Designing a nanobody against a DUF1330 protein

The target is a DUF1330 domain-containing protein from Rhodobacterales.

Target sequence: MAIKGGSSMSKGYIIAHIDVHNAEKFGQFREMSASVLSEFGGKVLVGNPTAEQREGQMKSLTIVVEFPDVDTARRFYESQGYGEARAVRQQAADTDLMIVEGV

Starting nanobody, numbered sequentially along its chain: QLQLVESGGGLVQAGGSLRLSCTASGFTSDEGWFRQGPGKEREFVASIGRYTGSTYYADSVKGRFTISRDNAKNTLYLQMNSLKSEDTAVYYCAAEDPLSFLNPGDEESYAYWGKGTRVTVSS

Structure prediction before any mutation:
């Protein structure tokens, strides 16, 4: 149950910037990761293609996934299921990925 | 310029069957079927993962409809059995942007849509 007036626990986030060079394998990665995201309560907040680039040089696909807390985001990233998906992603794309605790 | 073309709609009696087809003009990611009945909002029917073959169905069609794909023909199918009057709708083939990262059942994750094929189930 959600706590009125805000959460007592900060959310965890995975933020990634991705350049895809093999769309077929990237599609495979997406399908493989979907059930793992659901298992860990991951919610995709940003996942449509192409952010508007204003400053700096960032890879063009931006992904933001929200988790119940940062420890959950870490467990997702380190899970066997995501590890298998990650291997496919690395064949399909160049990725900058970070895990960040929210406020 | 991905194009999706549905076919196979028509008039069928309740209890009958129809098979819908959707041919894509290019590479797709996850594909699915939606439908819009008279006076209703468009609703999810079924989807299939291109690589895993994982399928998802709306509760209203589970056990009666089967989604499948022939990758060699780049064609998506919906086998509809035990049809009911409430299955009357325009059926749309839809595909996700290959670069999108959204849930398969969410309508907003589908960037490409066919024009639809009408299915009418008579009593």
């Amino acid at each position: 149950m959600a706590i009125k007036g805000g959460s007592s626990m900060s959310k965890g986030y995975i933020i990634a910037h991705i350049d895809v060079h093999n769309a077929e394998k990237f599609g495979q990665f997406r399908e493989m990761s979907a059930s793992v995201l659901s298992e860990f309560g991951g919610k995709v907040l940003v996942g449509n293609p192409t952010a508007e680039q204003r400053e700096g040089q960032m890879k063009s696909l931006t992904i933001v996934v929200e988790f119940p807390d940062v420890d959950t985001a870490r467990r997702f990233y380190e899970s066997q299921g995501y590890g298998e998906a990650r291997a496919v992603r690395q064949q399909a794309a160049d990725t900058d990925l970070m895990i960040v605790e929210g406020v | 310029q991905l194009q999706l073309v549905e076919s196979g709609g028509g008039l069928v009696q309740a209890g009958g069957s129809l098979r819908l087809s959707c041919t894509a003009s290019g590479f797709t990611s996850d594909e699915g079927w939606f439908r819009q009945g008279p006076g209703k909002e468009r609703e999810f029917v079924a989807s299939i993962g291109r690589y895993t073959g994982s399928t998802y169905y709306a509760d209203s069609v589970k056990g009666r409809f089967t989604i499948s794909r022939d990758n060699a023909k780049n064609t998506l199918y919906l086998q509809m059995n035990s049809l009911k009057s409430e299955d009357t709708a325009v059926y749309y083939c839809a595909a996700e942007d290959p670069l999108s990262f959204l849930n398969p059942g969410d309508e907003e994750s589908y960037a490409y849509w066919g024009k639809g094929t009408r299915v009418t189930v008579s009593s």

Every structure and binding outcome here is computed rather than measured.

Candidate 1. The change L102M leaves predicted binding unchanged. The binder's L102 only grazes target V44 and N48, while methionine rests against target G47 in a loop. Trading one greasy side chain for another seems to matter little here, and the starting nanobody remains the current lead.

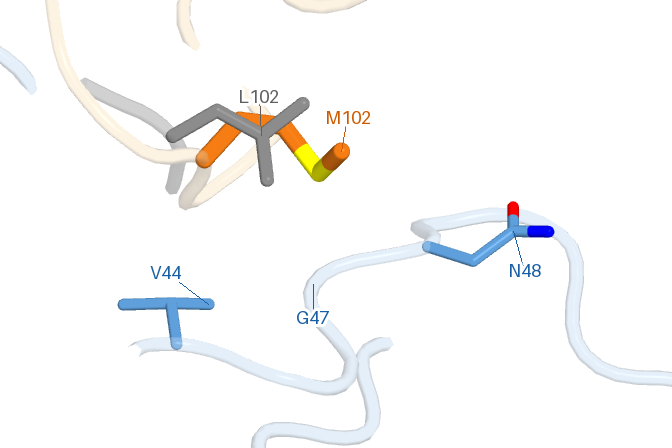
L102M beside target V44, G47 and N48, with the old side chain in gray, the new one in orange and target residues in blue. Throughout, dashed lines are the polar contacts of just the one model drawn; the text counts only contacts that most of the models share.

Candidate 2. Together, D30N and D97Y are computed to be unfavorable. Binder D30 lies against target E31 despite their shared negative charge, and binder D97 brushes target R30 and P49. Removing that repulsion sounds helpful, but the variant cannot be placed reliably on the target, so there are no new contacts to explain the loss.

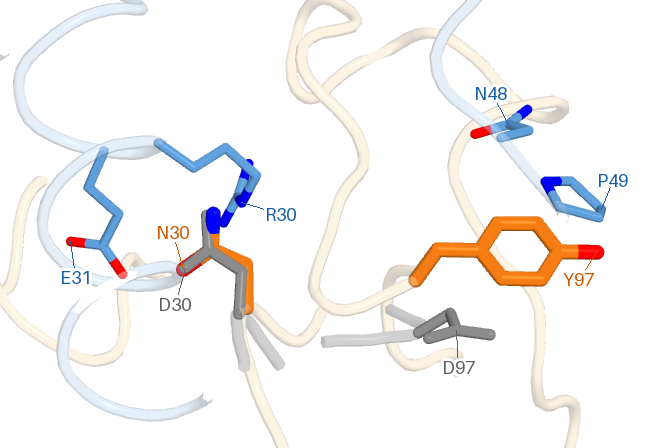
D30N and D97Y with target R30, E31, N48 and P49.

Candidate 3. With G49R, Y51N and L102N, the nanobody is predicted to bind worse. Binder Y51 lies along a target helix, covering E24, G27, Q28 and E31, whereas binder G49 and L102 make only glancing contact. The variant's binding position is uncertain. Replacing a broad ring with a small polar amide is a plausible cause, though the other changes may contribute.

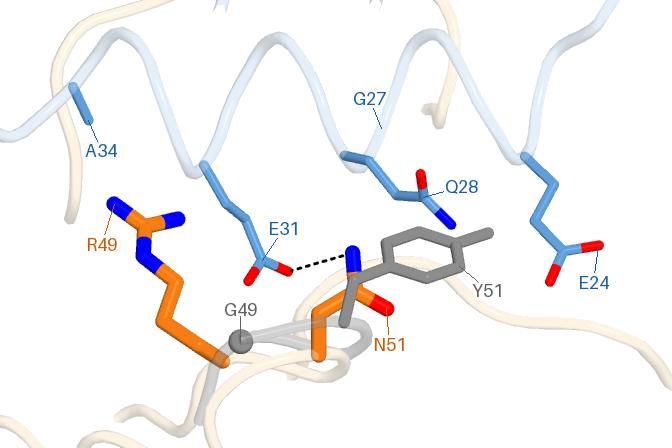
Y51N and G49R near target E24, G27, Q28, E31 and A34.

Candidate 4. The pair R50Y and L99I is predicted to be tolerated, with no gain. Binder position 50 hydrogen-bonds to target E31 through its backbone, which tyrosine does just as arginine did. At binder position 99, isoleucine keeps leucine's contact with target V20 and adds target A23 and P49. Despite the wider contact, neither change is kept.

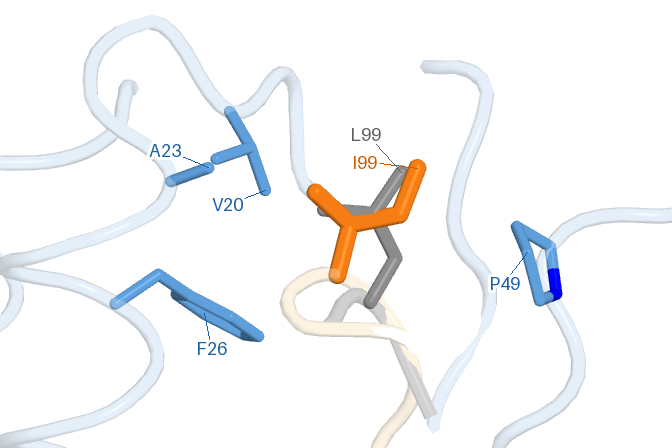
L99I among target V20, A23, F26 and P49.

Candidate 5. After R50W and Y51F, predicted binding is about the same. Binder W50 retains the backbone bond to target E31. Binder F51 covers the same stretch of helix as tyrosine but lacks the hydroxyl that bonded to the backbone of target E24, and binder F27 also loses touch with that residue. The hydroxyl appears dispensable. The current lead stays.

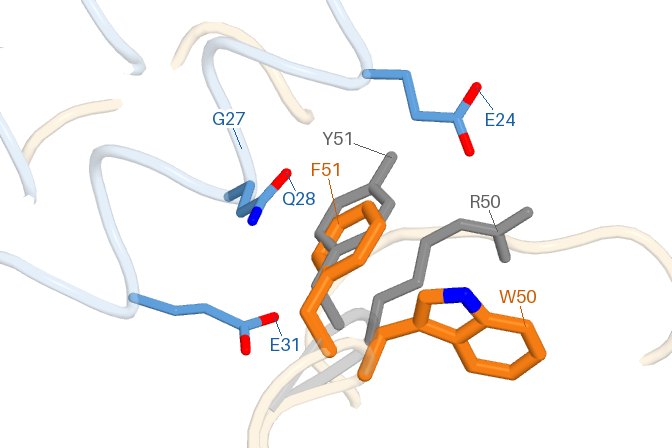
Y51F and R50W alongside target E24, G27, Q28 and E31.

Candidate 6. Combining D30K, Y51N and E96Y gives a predicted loss. Lysine at binder position 30 could in principle attract target E31, but this candidate also gives up the ring at 51 and the salt bridge from binder E96 to target R30. No dependable complex emerges, and the blame cannot be divided among the changes.

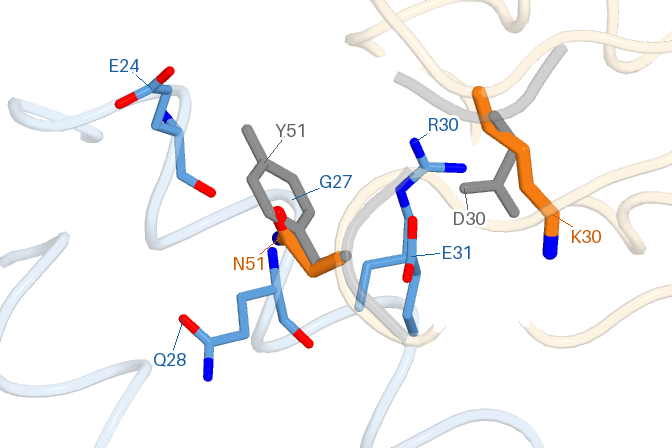
Y51N and D30K, laid onto the earlier design's pose, with target E24, G27, Q28, R30 and E31.

Candidate 7. The changes F101D and L102H are predicted to be damaging. Binder F101 nestles among target F29, R30, L37, V44 and I63, and its backbone hydrogen-bonds to that of target G47. Binder L102 is peripheral by comparison. The variant has no clear placement, probably because a short, charged aspartate suits this largely hydrophobic pocket poorly.

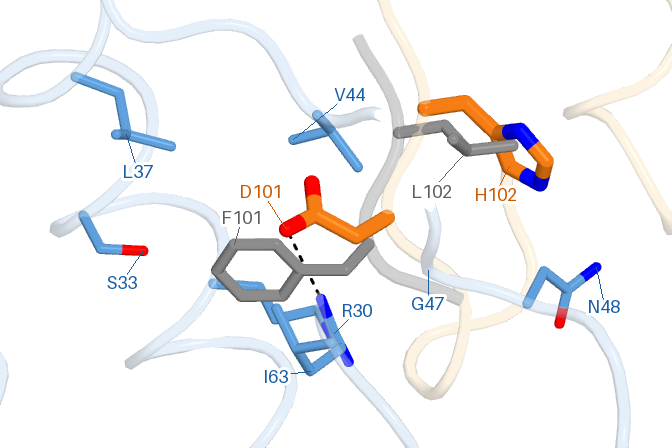
F101D and L102H with target residues including R30, L37, V44, G47 and I63.

Candidate 8. With E96D and L99I, predicted binding is reduced. In the current lead, binder E96 pairs with target R30 and binder L99 meets target V20, but the variant's contacts are too uncertain to read. Since L99I was tolerated in candidate 4, suspicion falls on E96D. Aspartate keeps the charge but is a carbon shorter, so reach may matter here.

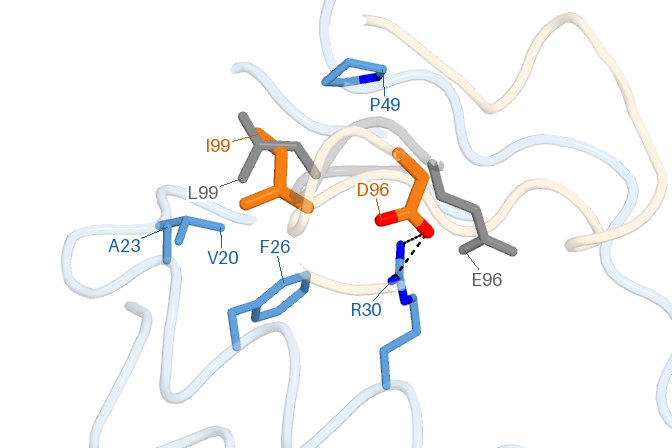
L99I and E96D near target V20, A23, F26, R30 and P49.

Candidate 9. Making G53L and D97K is computed to be neutral. Both positions only skim the target, before and after. Elsewhere, target R30 trades a hydrogen bond with binder S29 for a salt bridge with binder D30, and binder F101 touches target F26 instead of L37. These shifts may simply balance out, and the starting nanobody is still the current lead.

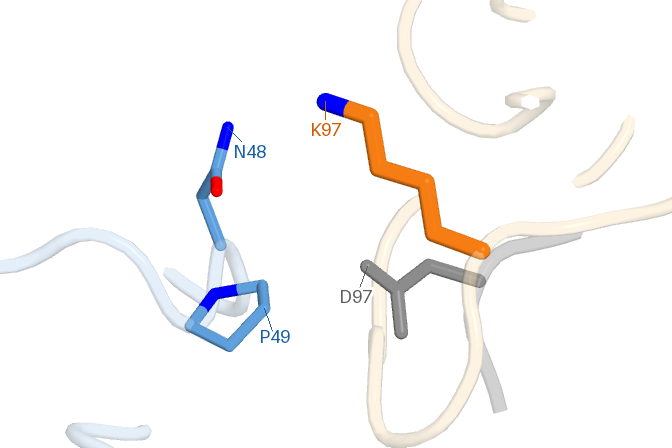
D97K beside target N48 and P49.

Candidate 10. The set T52D, L99W and F101P is predicted to bind worse. Binder T52 hydrogen-bonds to target E31, so aspartate would bring like charges together. Tryptophan adds bulk beside target V20, and proline removes both the pocket-filling ring and the backbone NH of binder F101. Any of these could hurt, and no trustworthy arrangement is available to tell them apart.

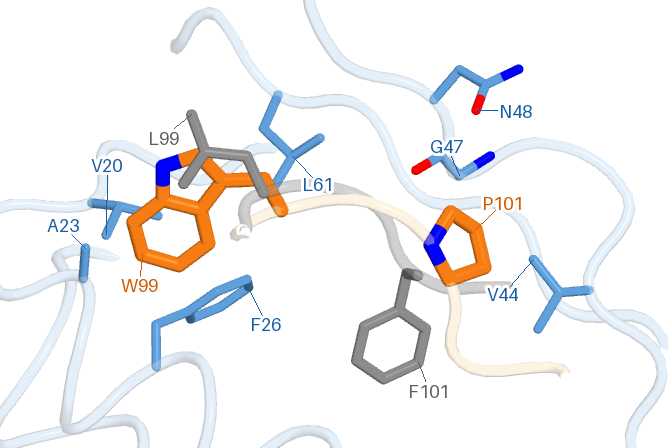
L99W and F101P, laid onto the earlier design's pose, with target residues including V20, A23, F26, V44 and G47.

Candidate 11. Pairing E96R with L99Y brings a predicted gain. Where leucine met only target V20, binder Y99 also covers target A23 and F26, a nonpolar patch that should suit a ring. Binder R96 gives up the salt bridge and lies against target R30 despite their like charges, while binder D30 takes over as that residue's partner. Binder F101 again shifts from target L37 to F26. Neither change can be credited alone, and both enter the current lead.

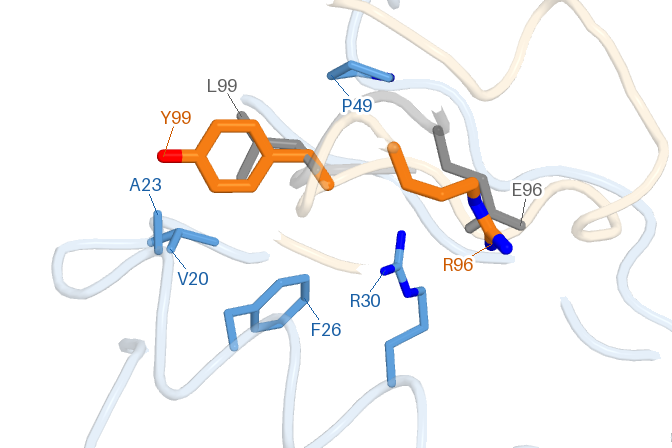
L99Y and E96R with target V20, A23, F26, R30 and P49.

Candidate 12. Introducing F27Y, G49D and Y51N produces a large predicted loss. In the current lead, binder F27 touches target E24, and binder Y51 rests on target Q28 and E31. The variant finds no convincing fit. Every candidate carrying Y51N has fared worse, although never with that change alone, and an aspartate at binder position 49 may also repel target E31.

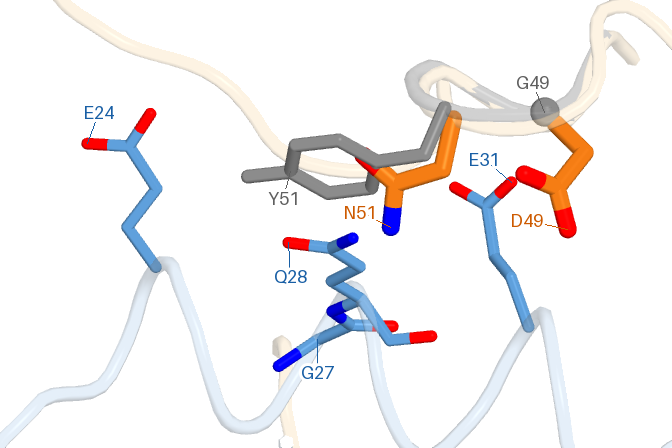
Y51N and G49D, laid onto the earlier design's pose, near target E24, G27, Q28 and E31.

Candidate 13. The binder changes E31M and Y51F are computed to be favorable. Binder F51 keeps the contacts with target Q28 and E31 and adds target G27, where the lack of a side chain leaves room for a flat ring. Binder L102 also settles against target N48. The binder's own residue 31 makes no consistent contact in either form, yet it may contribute, since Y51F brought no gain in candidate 5. Both changes are carried forward.

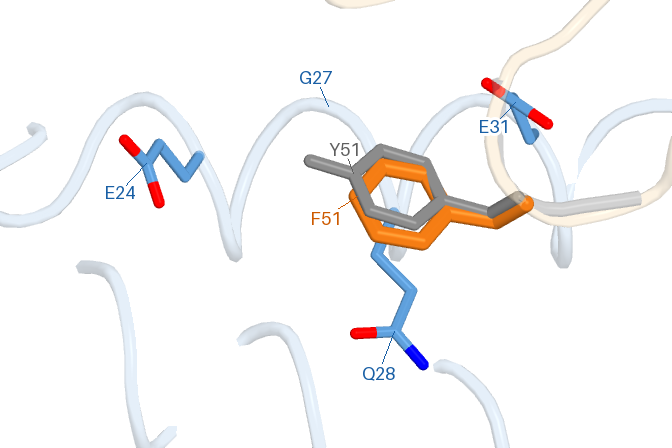
Y51F against target E24, G27, Q28 and E31.

Candidate 14. With D30A, N103S and E108R, predicted binding is improved. Alanine gives up the salt bridge to target R30 but also removes a negative charge from beside target E31. Binder position 103 still has no lasting contact, position 108 still just brushes target N48, and binder S100 loses its backbone bond to target R30. Relief of repulsion may outweigh the lost bonds, though no change is isolated. All three join the current lead.

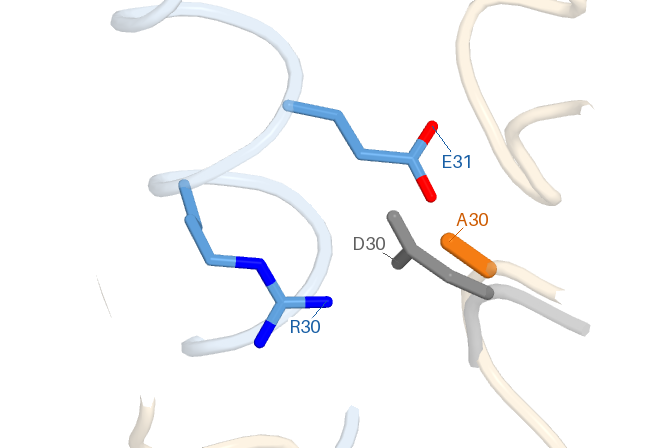
D30A beside target R30 and E31.

Candidate 15. On its own, S109A is predicted to be advantageous. Neither serine nor alanine at this binder position holds a contact with the target, so the interface does not explain the result. An effect on the shape of the binder's long loop is possible, but that is conjecture. This becomes the current lead.

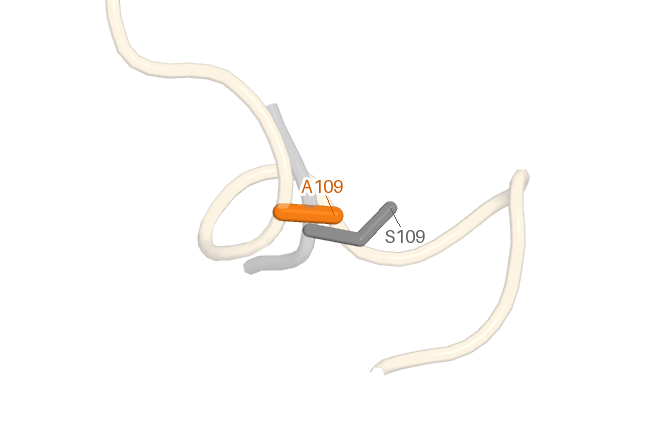
S109A, with no target residue close enough to be drawn.

Candidate 16. The combination D97L, S100G and F101R is predicted to be severely damaging. Binder D97 and S100 touch the target only lightly, but binder F101 sits among target F26, F29, R30, V44, G47 and I63. The variant cannot be positioned with any certainty. The cost of burying a charge in that pocket is the likeliest reason, and glycine may also loosen the loop.

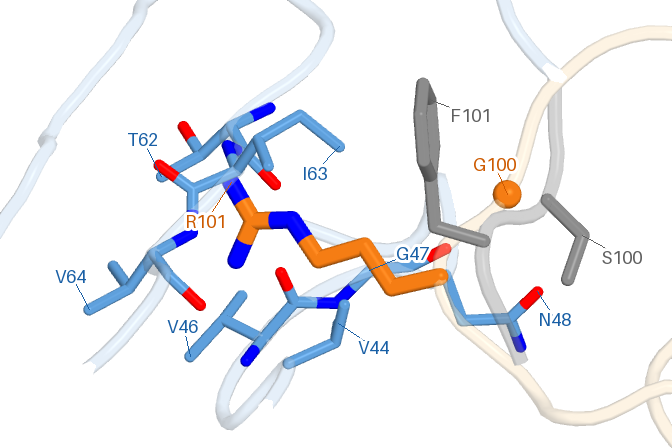
F101R and S100G, laid onto the earlier design's pose, with target residues including V44, G47, N48 and I63.

Candidate 17. Taken together, R50S and P98E are computed to be unfavorable. Binder S50 keeps the backbone bond to target E31 and adds a side-chain bond, binder E98 touches target A23 as proline did, and binder S29 bonds to target R30. These contacts do not account for the loss. Perhaps proline's rigidity matters, or a more negative binder suits the helix bearing target E24 and E31 less well.

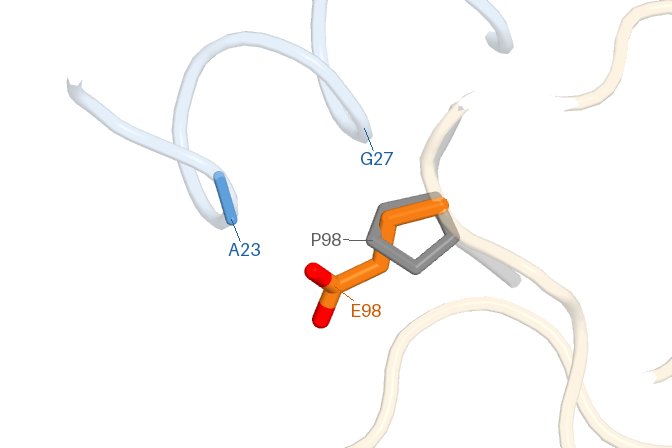
P98E near target A23 and G27.

Candidate 18. After G49H and R108S, predicted binding is sharply reduced. Histidine presses on target E31, which glycine hardly reached, and binder S108 forms a backbone hydrogen bond to target N48, which arginine only grazed. Again the added contacts do not explain the outcome. Crowding at binder position 49 or the lost positive charge could be responsible.

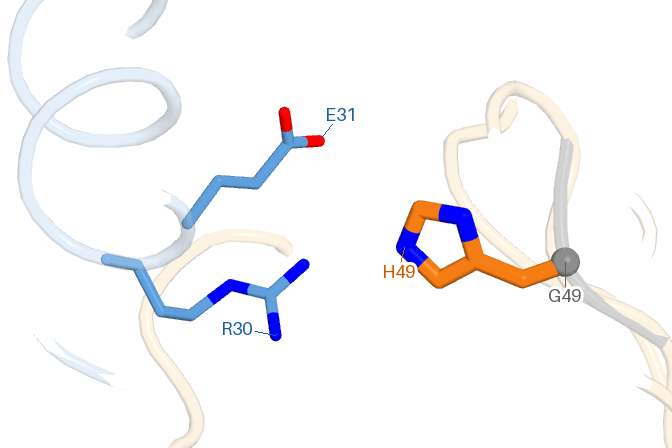
G49H with target R30 and E31, the old binder laid onto the new pose.

Candidate 19. The nanobody carrying F51Y and R96F is predicted to bind worse. Binder Y51 keeps the helix contacts and hydrogen-bonds to the backbone of target E24, while binder F96 lies on target R30 without arginine's like charge. Both look harmless, so the contacts leave the loss unexplained. The drop in positive charge is one possibility. Neither change is kept.

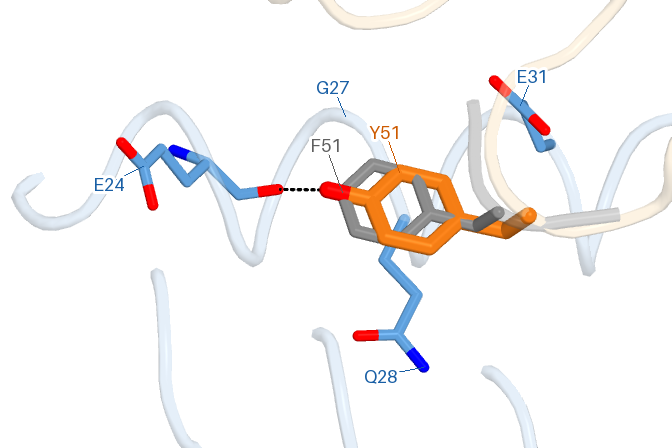
F51Y alongside target E24, G27, Q28 and E31.

The best design overall is candidate 15, which carries D30A, E31M, Y51F, E96R, L99Y, N103S, E108R and S109A. It is predicted to bind far better than the starting nanobody, although confidence in its modelled interface is only moderate.

Final sequence: QLQLVESGGGLVQAGGSLRLSCTASGFTSAMGWFRQGPGKEREFVASIGRFTGSTYYADSVKGRFTISRDNAKNTLYLQMNSLKSEDTAVYYCAARDPYSFLSPGDERAYAYWGKGTRVTVSS

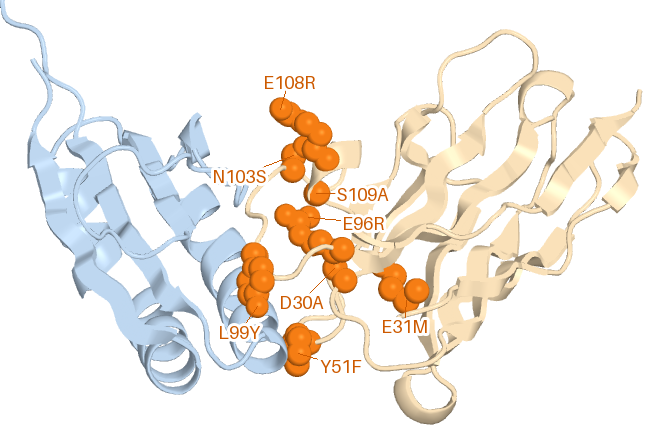
The whole final complex, with the target in pale blue, the binder in pale orange and the side chains that differ from the start as orange spheres.

Against this target, the predictions favor an interface built on aromatic rings. Binder F101 fills the pocket between the target's helix and its strand residues V44 and I63, with a backbone bond to target G47. Binder Y99 covers target V20, A23, F26 and P49, and binder F51 lies along target G27, Q28 and E31. Around them, binder T52 and the backbone of position 50 hold target E31, while binder F27, P98 and L102 touch target E24, A23 and N48, respectively. At binder position 96, the favored designs place a long arginine against target R30.

The predictions also lean toward a less acidic binder, with the acids at 30, 31, 96 and 108 all replaced, although always alongside other changes, and removing an acid does not always help. They argue against charged residues or proline at binder position 101, asparagine at 51, aspartate at 96 and replacing G49, with the same caution that these changes came in groups. Extra hydrogen bonds or salt bridges are an unreliable guide here. Predicted binding is best when the rings stay seated and the binder brings little negative charge to the target's helix.